# Changing a minibinder against acylphosphatase, round by round

The surface this binder covers on acylphosphatase from Halanaerobiales is mostly loops. A glycine-rich loop runs through the middle and leads into a helix bearing an arginine and a tryptophan. Beside it lie a polar turn and a more hydrophobic proline and leucine pair. The binder, a 91-residue miniprotein, meets this surface with three helices and an acidic tail.

Target sequence: MESKVRKHLYISGHVQGVGFRWYTNQQANNLGITGWVKNLNDGRVEAVLVGDKLKVNKMIDLIKQGSPLSEVEDLEIIDEEFQDEFSKFKVKY

Starting binder sequence: QFFSKEEALRILREKLRKYRRKLRRLRRKRRREKDPKKRRDLRNQAKQYERAIRVVERLLAIVAAVNDGDEETVKKLNKLVIMLLDDDDDI

In silico complex, binder last:
Amino acid sequence: MESKVRKHLYISGHVQGVGFRWYTNQQANNLGITGWVKNLNDGRVEAVLVGDKLKVNKMIDLIKQGSPLSEVEDLEIIDEEFQDEFSKFKVKY
Amino acid sequence: QFFSKEEALRILREKLRKYRRKLRRLRRKRRREKDPKKRRDLRNQAKQYERAIRVVERLLAIVAAVNDGDEETVKKLNKLVIMLLDDDDDI
Repeated sequence: MESKVRKHLYISGHVQGVGFRWYTNQQANNLGITGWVKNLNDGRVEAVLVGDKLKVNKMIDLIKQGSPLSEVEDLEIIDEEFQDEFSKFKVKY
Repeated sequence: QFFSKEEALRILREKLRKYRRKLRRLRRKRRREKDPKKRRDLRNQAKQYERAIRVVERLLAIVAAVNDGDEETVKKLNKLVIMLLDDDDDI
């Protein structure tokens, strides 16, 4: 059994227009995580992270830290059933 | 890869103009919107850009004041400018 996970995140704070999606994309690529990140109309950022359990947990720690110009105030994490549906990590618009 | 001081200032000024335009569009859209939930979402988006504008304004002032010989600060500022350049957001 593989230790792959799918996590769905909602990120609140000062997270739009401050390089957060670029930061998330860079960290995901460095860790070999697939999925996506996008800005929501309510001011939050939404992300789906798919990959090795330990790498995804590391990614979540990096997201909590946030990009240098951002301020993450809250993070909601939803565990979802793993599906090997993404070939790369993308910034969605 | 690394921008001169002049190029960094140009990039930041253009980003500031772009964010100010986005903020104006959000405020216009909110004035016309009747649905309370959508009005709140637009207000929250506008707040994001108000804060982002202050960040860009502060960064612009720092870049303008940087000493040419402070290589470490110049490198850090270039990384931030690149990060903002790649964070394109159409609203």

Every structure and outcome here is computed, and none has been measured. Each round is built on and compared with the template, the best design up to that point. Changes are always in the binder, and the target's residues are labelled as such.

## Round 1: Y19K

Y19, in the first helix, rests against target G17 and hydrogen bonds to its backbone. Lysine here is predicted to weaken binding, so the tyrosine stays. K19 only grazes the glycine. A flexible chain is probably a poor substitute for a ring that both covers exposed backbone and presents a hydroxyl to it.

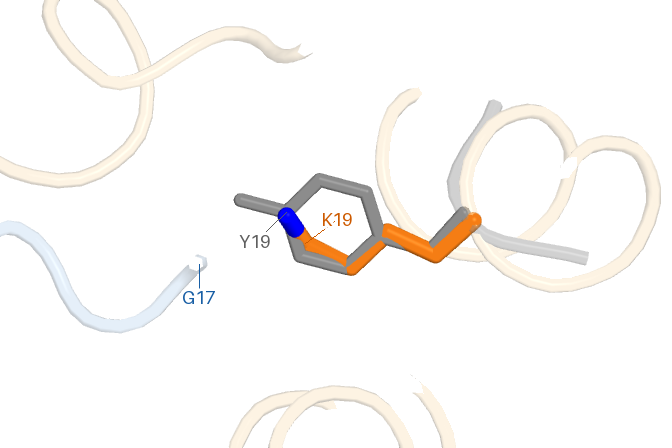
Y19K beside target G17, with the old side chain in gray, the new one in orange and target residues in blue. Each close-up shows one of several predicted models, with close polar atoms joined by dashes; the text follows the consensus of the predictions, so the two can differ.

## Round 2: N44F

N44, in the second helix, just brushes target D42. The change is computed to be strongly unfavorable and is dropped. The binder no longer docks with any confidence, so there are no new contacts to read. A bulky hydrophobic ring may be hard to accommodate beside this charged turn.

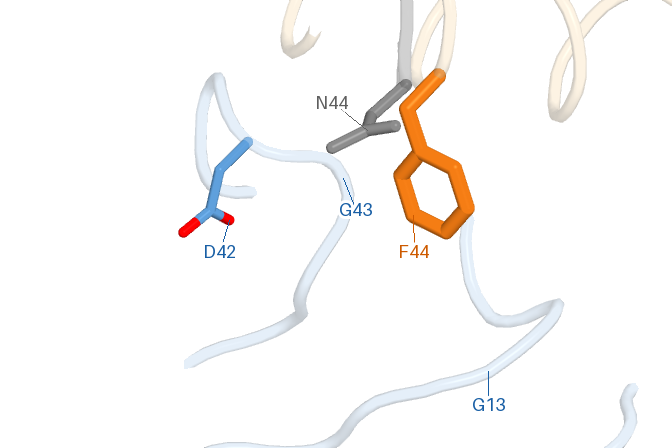
N44F with target G13, D42 and G43.

## Round 3: A52Y+L80A

A52, in the second helix, sits against target G17, while L80, in the third, leans on target P68 and L69. Predicted binding is sharply reduced, and the template is kept. The model finds no reliable placement for the binder. Tyrosine could crowd a close approach to the glycine, and alanine could leave a hydrophobic gap, but the two effects cannot be separated.

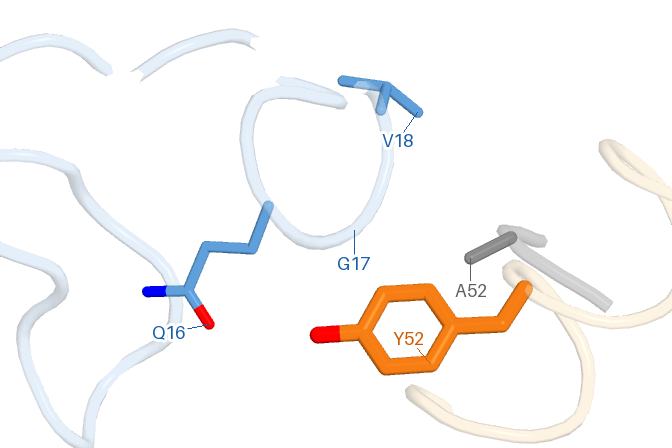
A52Y, one of the two changes, with target Q16, G17 and V18.

## Round 4: D87E

D87, in the tail, lies against target G19, hydrogen bonds to its backbone and forms a salt bridge with target R21. With glutamate, predicted binding is essentially unchanged, and the aspartate stays. E87 keeps the salt bridge and shifts its hydrogen bond to the backbone of target G17. Binder D88 picks up target Y93, while binder D89 loses its own salt bridge to target R21. The site seems to accept a carboxylate at either length.

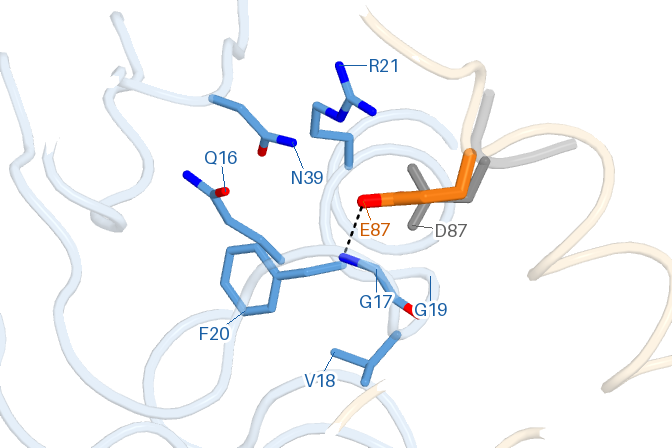
D87E with the target stretch from Q16 to R21, and target N39.

## Round 5: R51Y

R51, in the second helix, lies along target H14 and hydrogen bonds to it. Tyrosine is predicted to strengthen binding greatly, and this design becomes the template. Y51 gives up that hydrogen bond but packs against both target H14 and V18. Nearby, binder N44 gains a hydrogen bond to the backbone of target D42, and binder Q48 loses one to target G43. The likely benefit is a rigid ring covering a partly hydrophobic patch better than a mobile, charged arginine can.

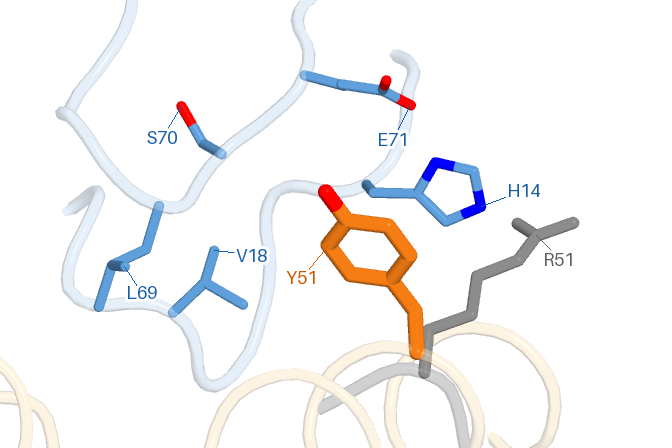
R51Y with target H14, V18, L69, S70 and E71.

## Round 6: N44Y

In the new template, N44 hydrogen bonds to the backbone of target D42. Replacing it is computed to be unfavorable, so the asparagine remains. Y44 merely leans on that aspartate, and binder D41 and Q45 lose, respectively, their packing and their hydrogen bond with target N41. Taken with N44F, this suggests that an aromatic ring is too bulky beside the turn.

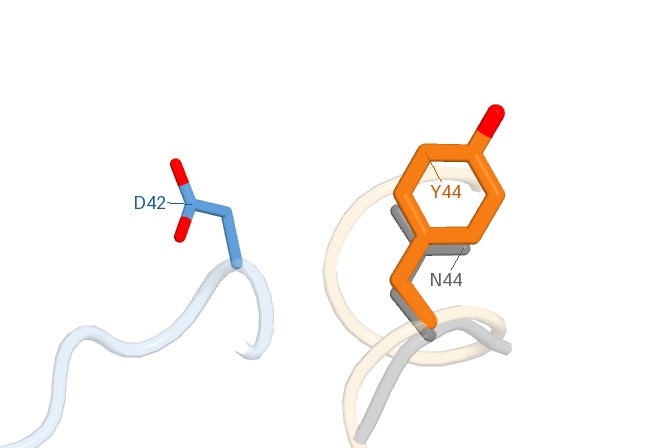
N44Y next to target D42.

## Round 7: M83F

M83, in the third helix, touches target G19, W22 and P68. Phenylalanine reduces predicted binding and is not carried forward. F83 keeps target W22 and P68 and reaches target Y23, but leaves G19, while binder D89 loses a hydrogen bond to target N39. A wide, stiff ring may keep this end of the helix from settling against the glycine-rich loop.

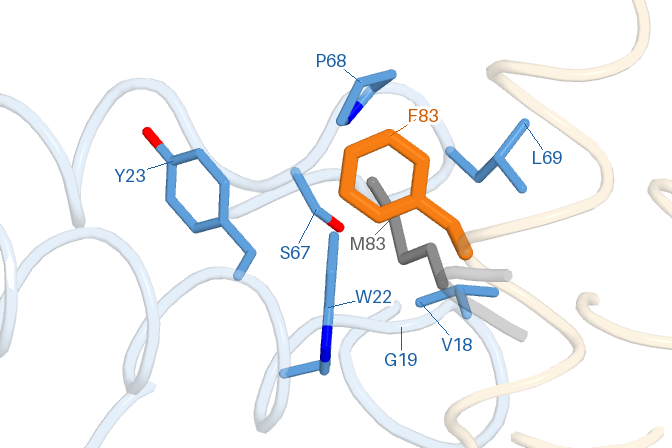
M83F among target G19, W22, Y23 and P68.

## Round 8: Y19Q+D89V

Y19 still covers target G17 and bonds to its backbone. D89, in the tail, pairs with target R21 and hydrogen bonds to target N39. Together the changes are predicted to weaken binding, and neither is kept. Q19 hardly reaches the glycine, and V89 trades its polar partners for packing on target Y93. The loss at position 19 echoes Y19K, though either change could contribute.

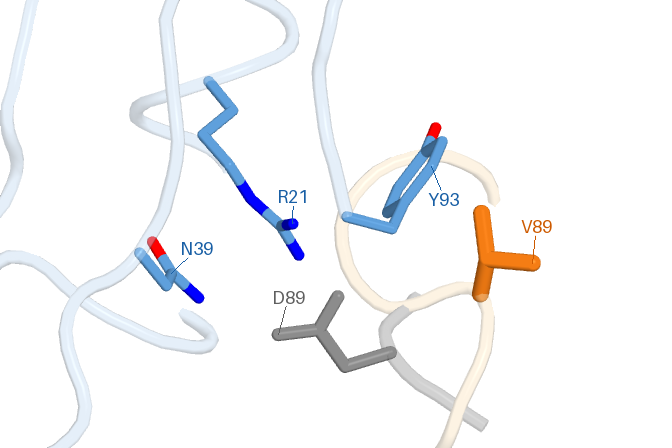
D89V, one of the two changes, with target R21, N39 and Y93.

## Round 9: I82V+L84E

Both positions are in the third helix, where I82 skims target W22 and L84 packs against target V18 and L69. The pair is computed to be highly unfavorable, and the template stands. V82 does contact the tryptophan, but E84 finds no stable partner. Binder Y51 gains a bond to the backbone of target L69, while binder M83, D87 and D89 lose contacts with target G19, F20 and R21, respectively. Charge on a hydrophobic patch is the likelier culprit, although L84E is not tested alone.

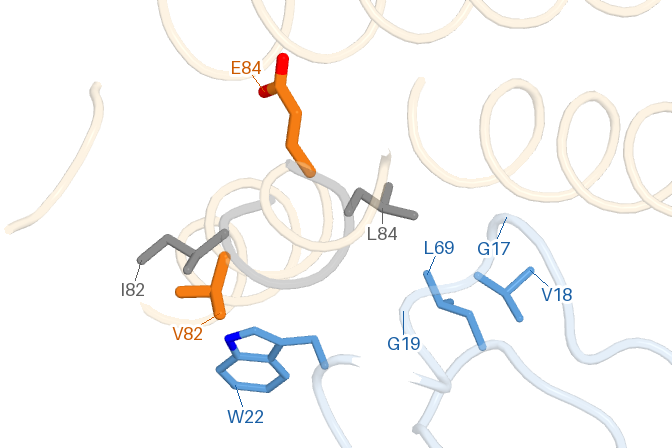
L84E and I82V with target G17, V18, G19, W22 and L69.

## Round 10: D41N

Binder D41, in the second helix, rests on target N41 and D42. Predicted binding holds about level, so the aspartate is retained. The asparagine touches the same residues, suggesting that charge matters little here when the shape is preserved.

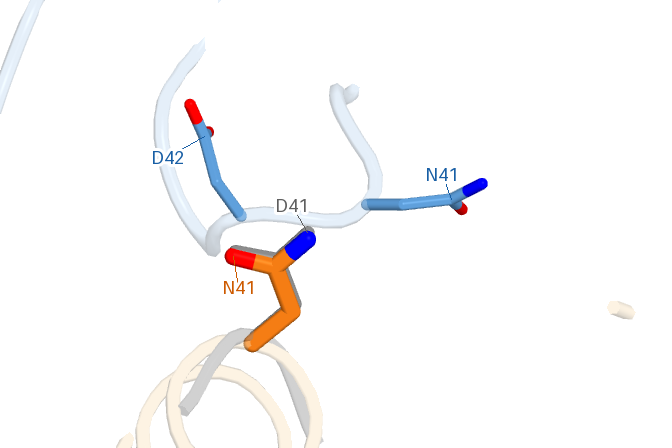
D41N with target N41 and D42.

## Round 11: D41Q+L84I

Binder D41 lies against target N41 and D42, and L84 against target V18 and L69. This combination is predicted to weaken binding and is set aside. Q41 touches only target D42, and binder N44 and Q45 lose their hydrogen bonds to the turn's backbone. I84 keeps the leucine's partners, and binder D87 gains a bond to the backbone of target V18. Either the longer side chain at 41 or the different branching at 84 could be responsible.

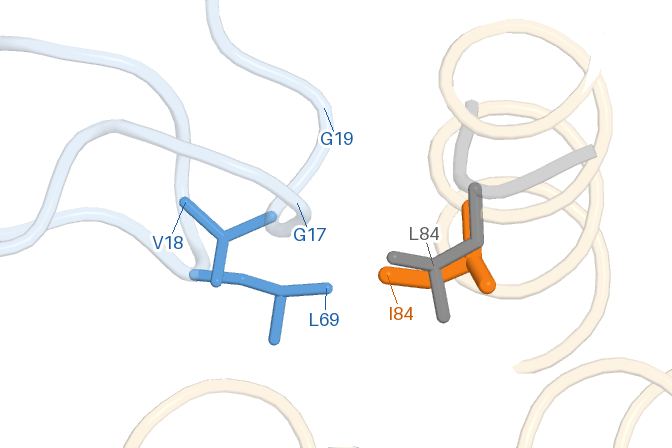
L84I, one of the two changes, with target G17, V18, G19 and L69.

## Round 12: D87L

D87 now hydrogen bonds to the backbone of target G19 and F20 and pairs with target R21. Predicted binding is reduced with leucine, and the template keeps its aspartate. L87 packs along target G17, V18 and G19 but cannot make those polar interactions. Acylphosphatases use this loop and arginine to hold phosphate, which plausibly explains why either acid suits the site better than leucine.

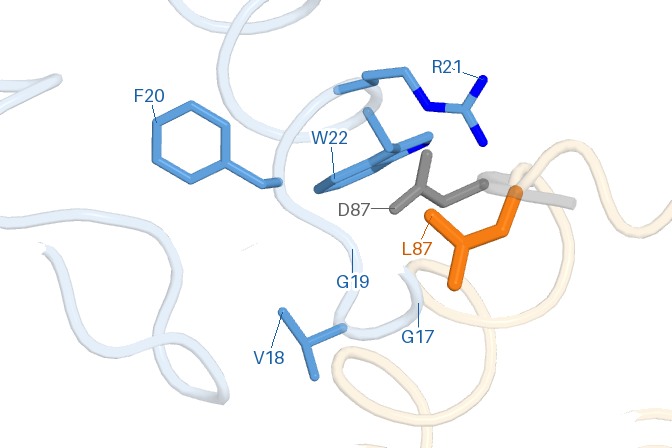
D87L with the target stretch from G17 to W22.

## Round 13: D86N

D86, at the end of the third helix, touches target W22 and hydrogen bonds to it. Asparagine is computed to be favorable and joins the template. N86 stays against the tryptophan without the hydrogen bond, and binder I82 now packs there too. Binder N44 and Q45 lose their backbone bonds to the target's turn, so the contacts do not readily explain the gain. Removing a charge beside an aromatic ring, within a run of aspartates, may help.

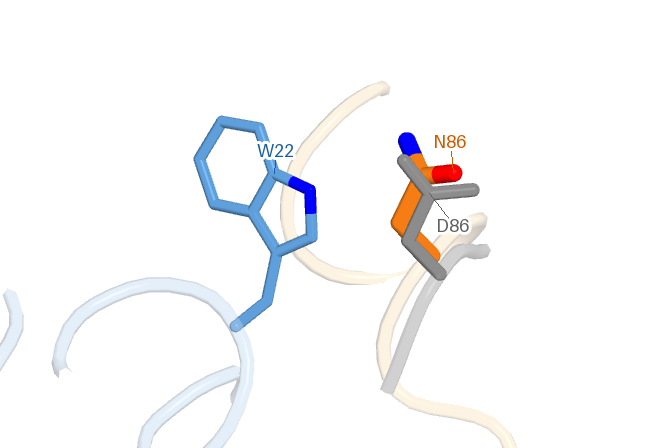
D86N against target W22.

## Round 14: Y51F

Y51 packs against target H14, V18 and E71, and here also hydrogen bonds to E71. Removing its hydroxyl leaves predicted binding about the same, and the tyrosine stays. F51 keeps the packing, while binder N44 and Q45 regain their bonds to the turn. The ring appears to supply most of this position's value.

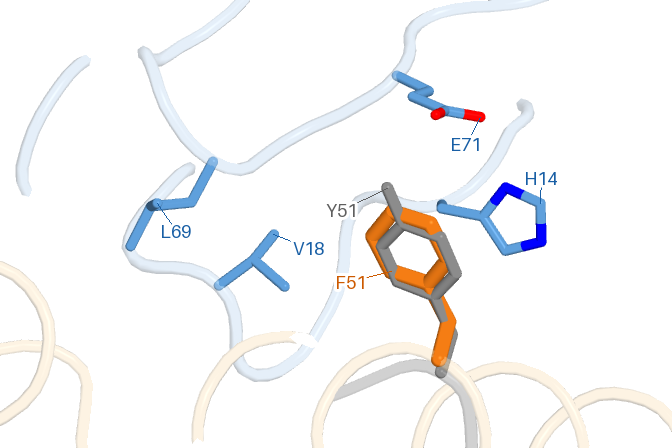
Y51F with target H14, V18, L69 and E71.

## Round 15: L42A+M83A

Binder L42, in the second helix, has no lasting contact with the target, whereas M83 touches target G19, W22 and P68. Predicted binding is improved, and both alanines enter the template. A42 just reaches target N41, and A83 only skims target G19 and W22. Binder Q45 now hydrogen bonds to target Q16 and packs on target G43, although binder D41 comes close to the like-charged target D42. Less bulk may let the helices seat better, which would fit M83F, but neither alanine can be credited alone.

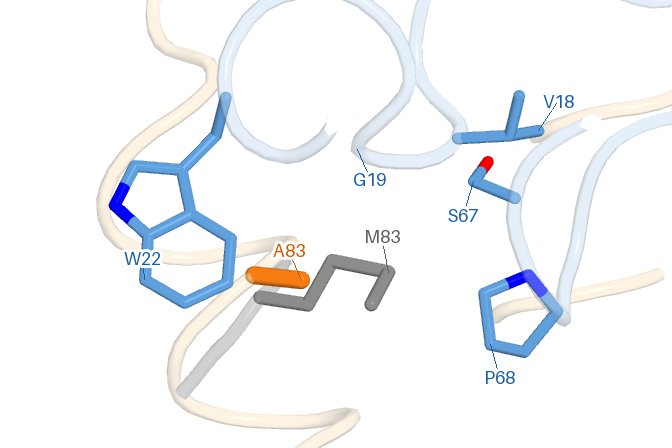
M83A, one of the two changes, with target G19, W22 and P68.

## Round 16: D88P

D88, in the tail, makes only glancing contact with target R21 and Y93. Proline is computed to be unfavorable and is discarded. P88 packs on target R21, V91 and Y93, and its backbone hydrogen bonds to the arginine. However, binder D87 loses its bond to the backbone of target F20, and binder Y51 its bond to target E71. Proline may constrain the tail in a way that compromises the neighboring carboxylate.

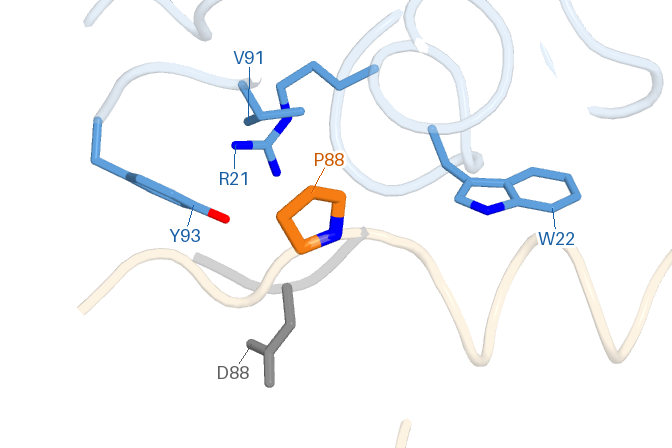
D88P with target R21, W22, V91 and Y93.

## Round 17: I82F

I82 rests against target W22. The larger side chain makes no real difference to predicted binding, so isoleucine remains. F82 packs on the same tryptophan and finds no other partner, suggesting that a modest hydrophobic side chain is enough.

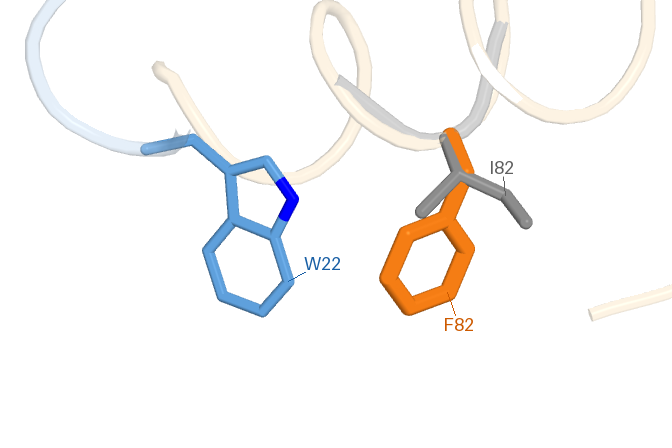
I82F against target W22.

## Round 18: Y51F

In the template that now carries the two alanines, Y51 packs on target H14 and V18 and hydrogen bonds to target E71. Predicted binding is again effectively unchanged, and the tyrosine is kept. F51 lies against all of these residues, reinforcing the inference that the hydroxyl is dispensable.

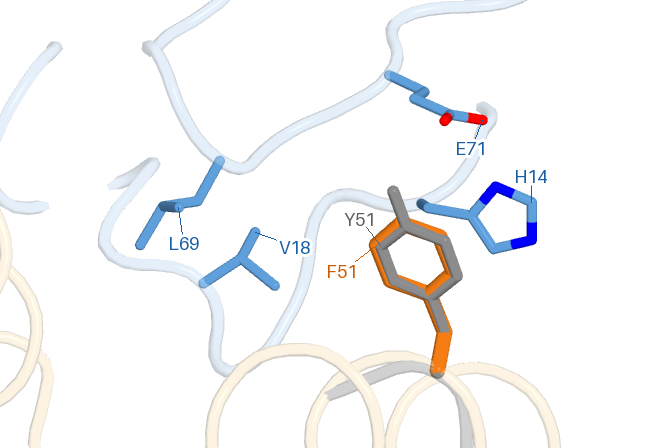
Y51F with target H14, V18, L69 and E71.

## Round 19: Q48R

Q48, in the second helix, hydrogen bonds to the backbone of target G13, V15 and Q16 and packs on target Q16 and G43. Arginine is predicted to weaken binding and is not adopted. R48 keeps target G43 but trades those bonds for one to the backbone of target N41. Binder Q45 loses its bond to target Q16 and binder D41 leaves target D42, while binder V55, A83 and D87 gain packing along the glycine-rich loop. Glutamine's amide can both donate and accept hydrogen bonds, so it probably matches this backbone better than a longer side chain that only donates.

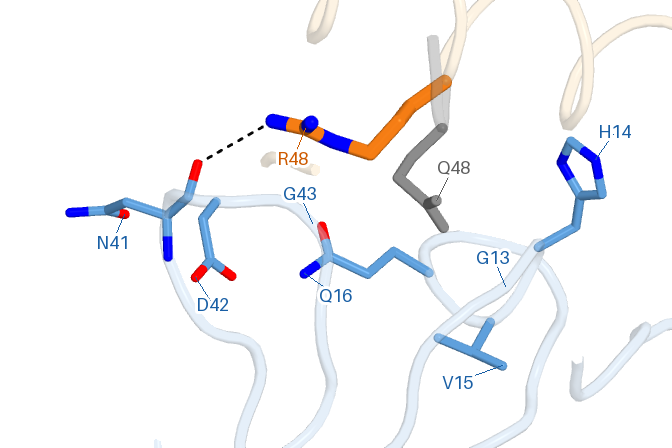
Q48R with the target stretches from G13 to Q16 and from N41 to G43.

## The resulting design

The best design is the template from round 15, carrying L42A+R51Y+M83A+D86N. Its predicted binding is much stronger than that of the starting binder, and its interface is modelled with confidence.

Final binder sequence: QFFSKEEALRILREKLRKYRRKLRRLRRKRRREKDPKKRRDARNQAKQYEYAIRVVERLLAIVAAVNDGDEETVKKLNKLVIALLNDDDDI

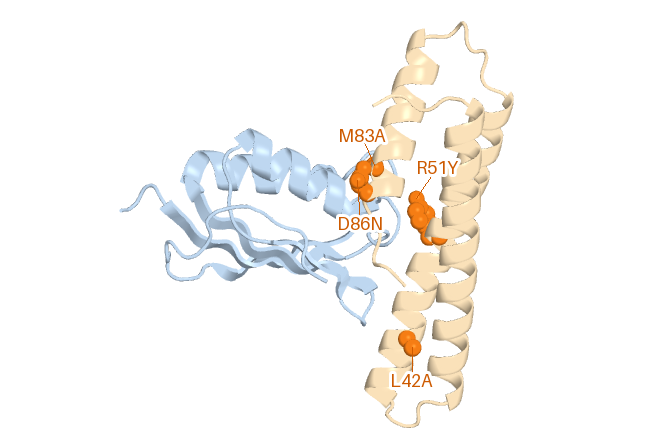
The whole final complex, with the target in pale blue, the binder in pale orange and the side chains that differ from the start as orange spheres.

## What this target wants from a binder

The predictions favor side chains that complement the exposed backbone of the glycine-rich loop. These are glutamine at binder position 48 for target G13, V15 and Q16, tyrosine at 19 for target G17, and a carboxylate at 87, either aspartate or glutamate, that also pairs with target R21.

They also favor an aromatic ring at binder position 51 over target H14 and V18. Tyrosine there gives the largest predicted gain, and phenylalanine serves about as well. Binder L80 and L84 cover the hydrophobic patch of target V18, P68 and L69, and A52 sits close against target G17. All three look worth keeping, though they are changed only in pairs. Beside target W22, the models prefer asparagine to aspartate at binder position 86 and accept isoleucine or phenylalanine at 82. Alanines at 42 and 83 are favored together.

The changes to avoid, on these predictions, are aromatic rings at binder position 44, phenylalanine at 83, lysine at 19, arginine at 48, leucine at 87 and proline at 88. Charge at 84 and bulk at 52 are also suspect. Added contacts alone are a poor guide on this surface, where the fit to the loop's backbone and the hydrophobic patch beside it seems to matter more.